# Side-chain replacements in a minibinder against Anaplasma ThiS

The target was ThiS from Anaplasma, a small sulfur-carrier protein of thiamine biosynthesis.

Target sequence: MEDFIDVQINGKSETLNAGCTLSDAIAQCNVREPFAVAVNRVLVTKANYKEHKLKKGDVIDIVYPMQGG

Starting binder, 91 residues: NLAIQRRRREFVYIKAIQFLAIYDQLLDLAKDPKKRGLVADDIEKMGNFIEKAVRILNSGKPISEEQIREVKADAEEARKIHKRVLELKKQ

Backbone model:
Amino acid sequence: MEDFIDVQINGKSETLNAGCTLSDAIAQCNVREPFAVAVNRVLVTKANYKEHKLKKGDVIDIVYPMQGG
Amino acid sequence: NLAIQRRRREFVYIKAIQFLAIYDQLLDLAKDPKKRGLVADDIEKMGNFIEKAVRILNSGKPISEEQIREVKADAEEARKIHKRVLELKKQ
């Protein structure tokens, strides 16, 4: 029974409470809207952040829209 | 060639996420009745761009030069749409 899980967010290892959602993980990051997110190379819409449970080893990519060049 | 395909997959993957970020901003703008009609076409276009990109990524087939050219063209249109999103946010 793990109390914590390790994930990767934009290439950095992060430790999260077991059972946390993508919304929880994003709140822990120092990111500002607008952005979008993929988990394990699959896009996750904003409406699903609170329902998307994370698991050990998940790879989260947070990407900003069209930054210059 | 595996190196070329890896680069093409990464390009399409990053563009798909960028398209989703613009799409979500458009959906937020559409919550305002005054702006909803102004962004309806943009929402449809961005949705189509996302669907095409995801279909490419999920096809299991090598990504062709033609598909990359198409995603690049969609990205150029997405850039124009994003400028309008930024303008509408100032209103």

The site on ThiS combined a nonpolar patch (A36, A38, L43, V63) with loops bearing P34, P65 and M66, and with the charged residues E33, R41, K46 and D61. The starting binder met it mainly through helix 1, with some help from helix 3. All structures and binding effects described here were computed, not measured.

Each mutant was made from, and compared with, the best design so far, called the template. Residues belong to the binder unless marked as target or ThiS residues.

## The charged borders of the site

The mutant carrying D24Q and D41E was predicted to impair binding severely. In the template, D24 on helix 1 only grazed target K46, and D41 on helix 2 had no steady target contact. The mutant could not be placed reliably on ThiS, which these sparse contacts did not explain.

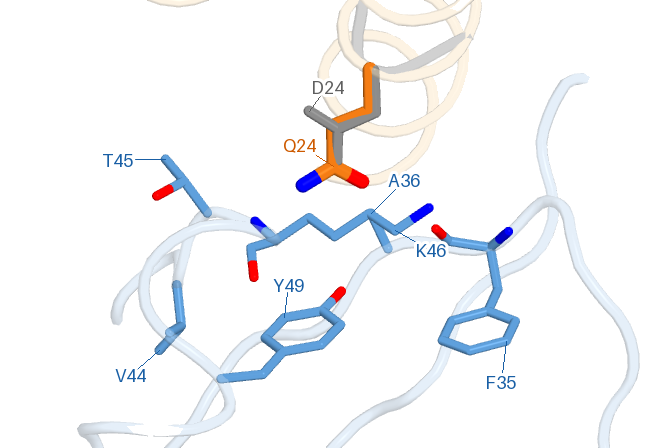
D24Q overlaid on the template's pose near target F35 and K46, with the old side chain gray, the new one orange and target residues blue. Throughout, dashed lines are the polar contacts of just the one model drawn; the description keeps to bonds found in a majority of the models.

Y13E with K89L was computed to be highly unfavorable, leaving no dependable bound model. Y13 had rested against target A38, R41 and D61 and hydrogen-bonded to that aspartate, while K89 on helix 3 merely brushed target P34. Glutamate plausibly gave up the ring's packing and set a negative charge beside target D61, though its effect was not isolated.

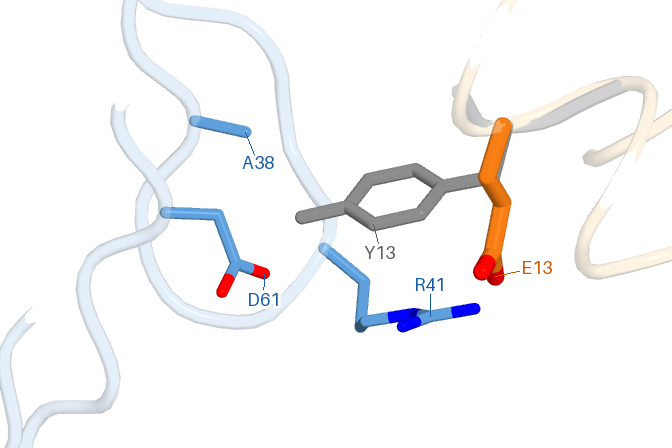
Y13E overlaid on the template's pose, with target A38, R41 and D61.

Together, E10Q, I14D and I50W were predicted to destabilize the complex greatly. E10 had formed a salt bridge with target R41, which neutral glutamine cannot preserve. I14 and the helix 2 residue I50 had lightly touched target V63 and L43, respectively. No clear binding geometry emerged; added charge or bulk beside the nonpolar patch may also have contributed.

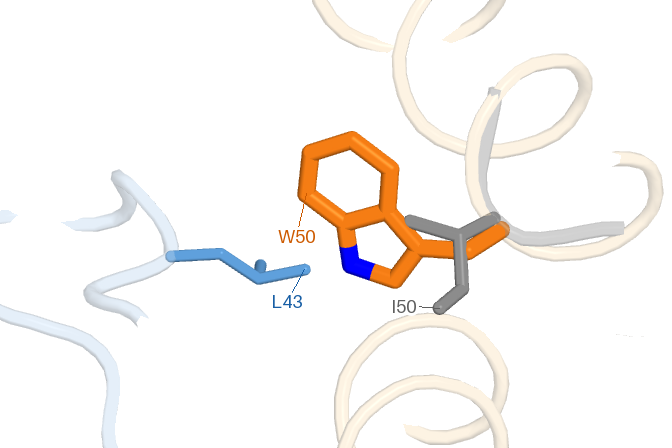
I50W beside target L43, superimposed on the template's pose.

A large predicted impairment of binding followed Y13L, V54M and A75G, and the binder's position became uncertain. Leucine lacks the hydroxyl that linked Y13 to target D61, offering one possible cause. V54 had only skimmed target L43, and A75 made no steady target contact, although glycine there could have loosened helix 3.

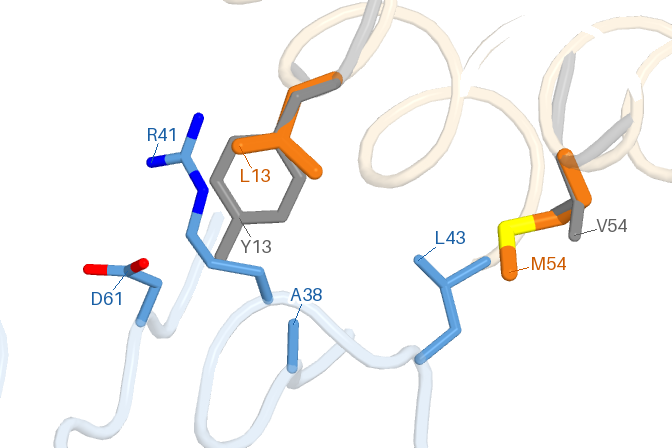
Y13L and V54M on the template's pose, with target A38, R41, L43 and D61.

## The nonpolar patch and its flanking loops

The combination of A16G, I17V and A21L was computed to be strongly unfavorable. A16 had lain against target L43, I17 against target A36, A38 and V63, and A21 against target F35, A36 and P65. The mutant had no reliable placement. Leucine may have been too large for the space around A21, and glycine may have weakened the helix.

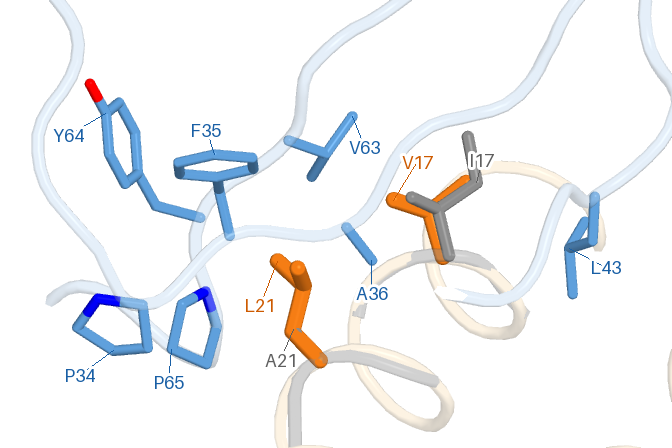
I17V and A21L overlaid on the template's pose, near target F35, A36, V63 and P65.

L20F paired with A21S was predicted to destabilize the complex severely, and no trustworthy arrangement was found. L20 had covered target A36 and L43, next to A21. A rigid ring might have fitted this surface poorly, while serine would have brought a hydroxyl into largely nonpolar surroundings.

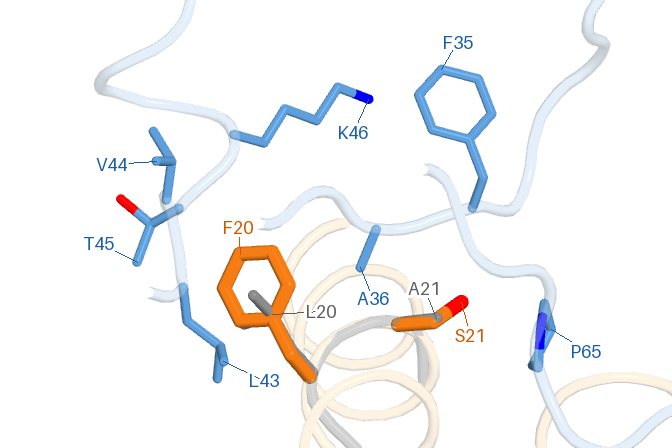
L20F and A21S on the template's pose, with target F35, A36, L43 and P65.

The mutant with F49H and H82F was predicted to improve binding and became the template. On helix 3, H82 had contacted target P65 and M66; F82 kept these partners and also reached target P34. Aromatic rings pack well against proline, so the more hydrophobic phenylalanine was a plausible source of the gain. Position 49 on helix 2 had no steady target contact before or after, but an indirect contribution remained possible.

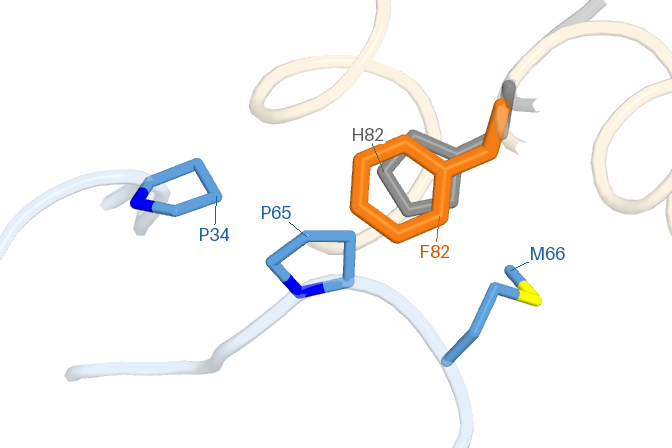
H82F with target P34, P65 and M66.

Introducing L20W and Q25Y was computed to be very unfavorable. L20 had sat against target A36 and L43, and Q25 against target P34, but the new side chains could not be located with confidence. Both aromatic replacements of L20 had now accompanied large losses, suggesting limited room there, although neither was tested alone.

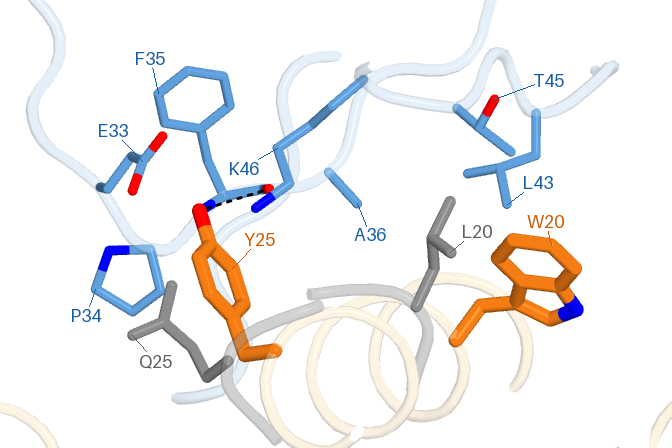
L20W and Q25Y with target P34, A36, L43 and K46.

I14T, A16S and A21K were jointly predicted to impair binding greatly, with no credible bound arrangement. In this template, I14 lay against target V63, A16 against target L43, and A21 among target F35, A36 and P65. Every replacement made a nonpolar contact residue more polar, and burying a long, charged lysine would probably have been especially costly.

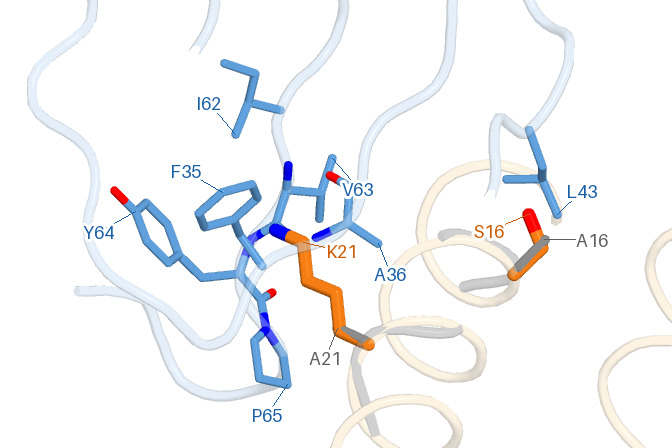
A21K and A16S superimposed on the template's pose, near target F35, A36, L43 and P65.

With I17D and Q18V, the complex was predicted to be strongly destabilized. I17 had covered target A36, A38 and V63, while Q18 ran alongside target V63, P65 and M66. The mutant's geometry was unresolved. Aspartate would likely have lost its hydration against the nonpolar patch, and valine has less reach than glutamine.

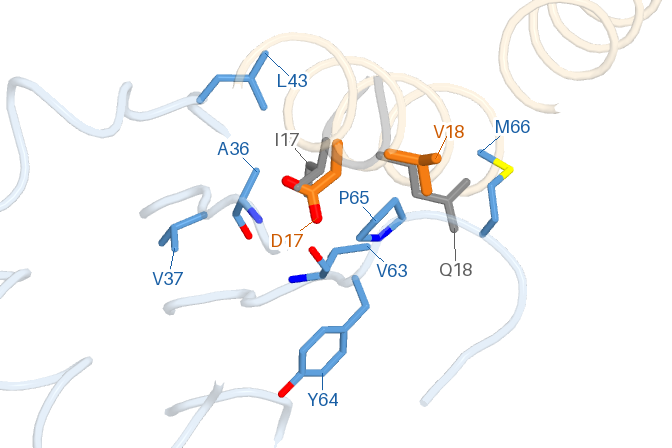
I17D and Q18V on the template's pose, with target A36, V63, P65 and M66.

The replacements I17Y, A21I and R79I were computed to be highly unfavorable and gave no dependable model of the complex. I17 and A21 had both pressed on target A36, and R79 on helix 3 had leaned on target M66. Larger side chains at 17 and 21 may have held helix 1 off the surface.

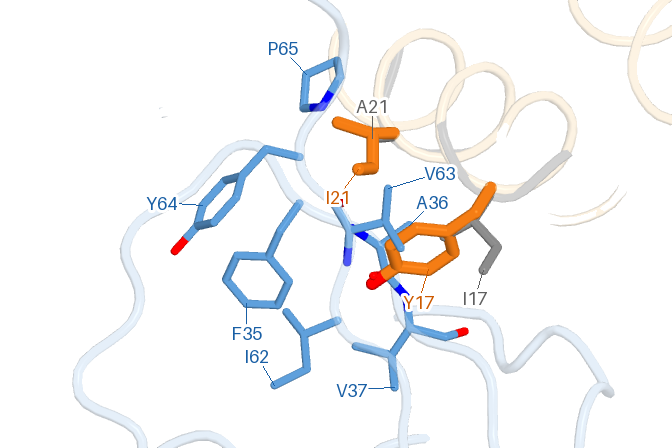
I17Y and A21I overlaid on the template's pose, near target F35, A36, V63 and P65.

Binding was predicted to be severely impaired by Y13L, A21V and F82L. These removed the tyrosine bonded to target D61, enlarged the alanine beside target A36, and took away the ring lying on target P34, P65 and M66. Any of them could have mattered, and the mutant's placement was too uncertain to distinguish them.

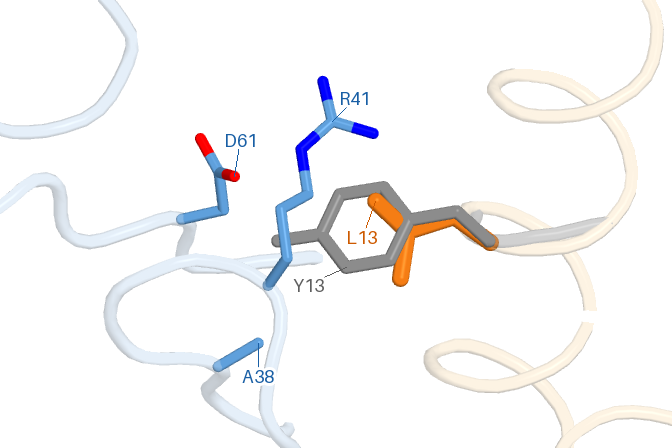
Y13L superimposed on the template's pose, with target A38, R41 and D61.

Combining I4L, I17V and D24Q was predicted to stabilize the complex, and all three were carried forward. Whereas D24 had scarcely reached target K46, Q24 lay against it and hydrogen-bonded to the backbone of target F35 and K46, as its longer, amide-tipped side chain allows. V17 retained target A36 and V63 and exchanged target A38 for L43. Position 4 made no steady target contact in either form.

D24Q and I17V had each appeared in a mutant computed to be highly unfavorable. Those losses therefore probably reflected the accompanying replacements or the earlier template, showing why a poor combination need not rule out each of its parts.

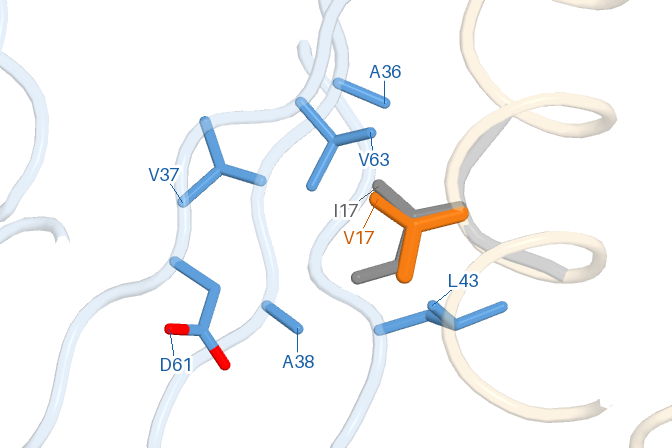
I17V with target A36, A38, L43 and V63.

The mutant bearing Q25F, M46L and A85 in place of V85 (V85A) was computed to be favorable and became the template. F25 rested on target P34 as Q25 had, perhaps offering the proline a broader nonpolar face. Positions 46 on helix 2 and 85 on helix 3 had no steady target contacts before or after, but might have adjusted the binder's own packing. The contacts alone did not identify the cause.

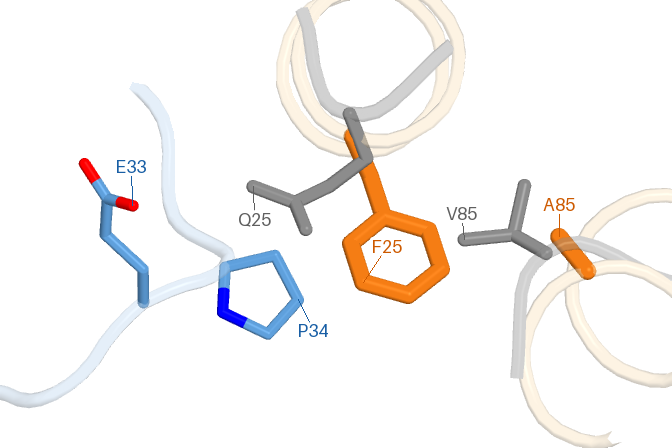
Q25F and V85A with target E33 and P34.

## The target prolines and the face of helix 1

F25M with F82Y was predicted to leave binding essentially unchanged, so the template was kept. M25 still lay on target P34, suggesting that a flexible nonpolar chain could also serve there. In this template F82 contacted target P34 and P65, whereas Y82 contacted target P65 and M66. Either both replacements were tolerated or their effects offset each other.

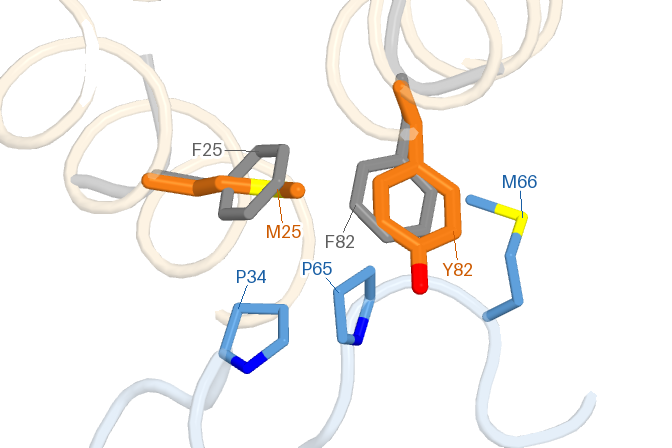
F82Y and F25M with target P34, P65 and M66.

V17I, A21V and R79I were predicted to destabilize the complex greatly. I17 kept target L43 and V63 but lost target A36, V21 added target P34 to the alanine's partners, and I79 stayed on target M66. Elsewhere, Y13 lost target A38, L20 lost target A36, and Q24 lost its hydrogen bond to the target F35 backbone.

Q18 gained contact with target V63 and a hydrogen bond to the target Y64 backbone, and K83 reached target M66, but these apparently did not compensate. The pattern suggested that extra bulk at 17, 21 or both had shifted helix 1 out of its close fit.

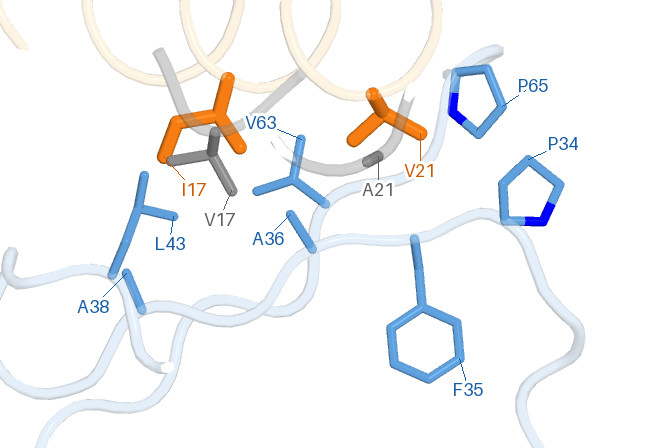
A21V and V17I with target P34, F35, A36, L43, V63 and P65.

The set Y13F, Q24A and F25P was computed to be strongly unfavorable, with no reliable bound geometry. It removed the hydroxyl that bonded to target D61, the amide that bonded to the target backbone, and the ring over target P34. Lost hydrogen bonds were a likely factor, as was distortion of helix 1 by proline.

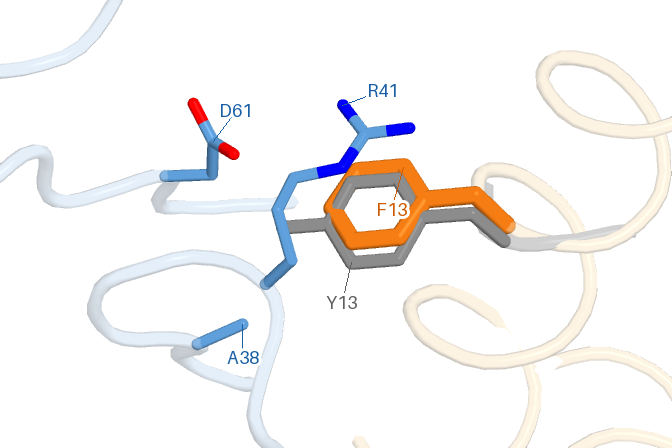
Y13F on the template's pose, beside target A38, R41 and D61.

Restoring starting residues through V17I, F25Q and F82H was predicted to impair binding severely. V17 had fitted against target A36, L43 and V63, and both phenylalanines had touched target P34. Poorer nonpolar cover of that proline may have contributed. The contacts did not explain why residues accommodated in the starting design now left the binder's position undefined.

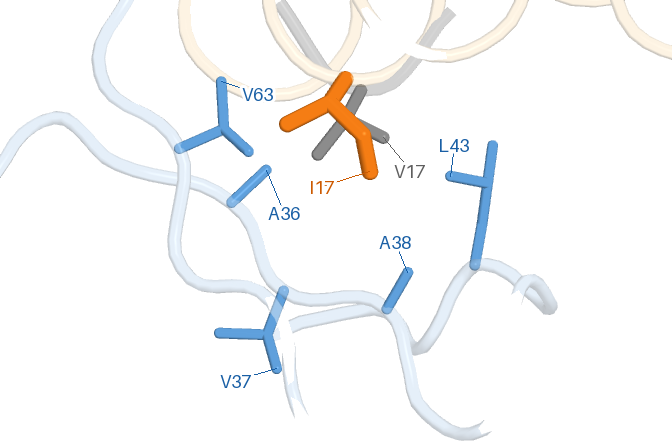
V17I overlaid on the template's pose, with target A36, A38, L43 and V63.

For E10Q, V17E and F82L, a large destabilization of the complex was predicted, and the binder could not be confidently positioned. The replacements removed the charge paired with target R41, put a carboxylate where valine had met the nonpolar patch, and took the ring away from target P34 and P65. As with I17D, burial of an acid was a plausible but unisolated cause.

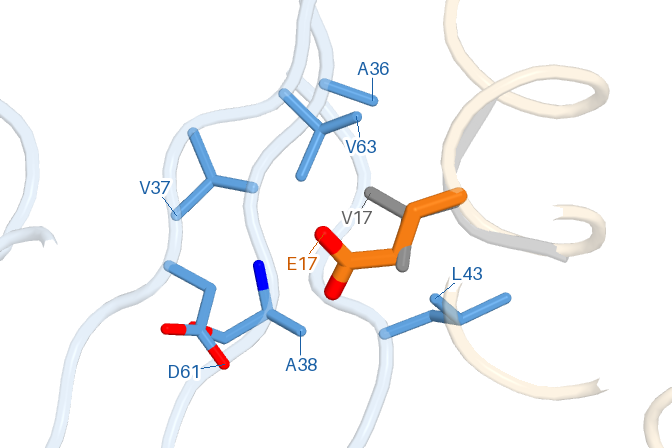
V17E superimposed on the template's pose, near target A36, L43, D61 and V63.

## The interface as a whole

The best design carried I4L, I17V, D24Q, Q25F, M46L, F49H, H82F and V85A. Together these were predicted to improve binding greatly over the start, and the interface was modelled with confidence.

Best design: NLALQRRRREFVYIKAVQFLAIYQFLLDLAKDPKKRGLVADDIEKLGNHIEKAVRILNSGKPISEEQIREVKADAEEARKIFKRALELKKQ

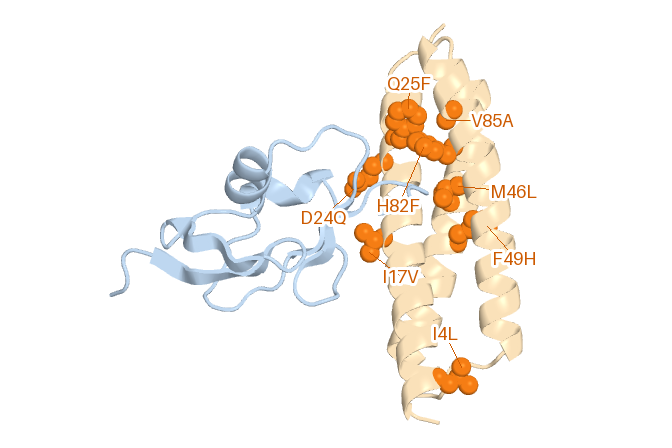
The whole final complex, with ThiS pale blue, the binder pale orange and side chains that differ from the start as orange spheres.

Because every mutant combined replacements, preferences at single positions remain inferences. The predictions favored compact nonpolar side chains in the middle of helix 1: V17 and L20 over target A36 and L43, and a small A21 against target F35, A36 and P65. Around them, they favored polar groups with specific partners: Y13 bonded to target D61, Q24 to the backbone of target F35 and K46, and E10 paired with target R41. D28, which was never varied, kept a salt bridge to target K46 despite lying near target E33.

At the target prolines, the predictions favored hydrophobic cover from F25 and F82, with methionine and tyrosine together serving about equally well. They disfavored mutants with an acid or an aromatic ring at 17, an aromatic ring at 20, anything tried in place of A21 or Y13, a neutral amide at 10, leucine at 82, or a new glycine or proline within a helix.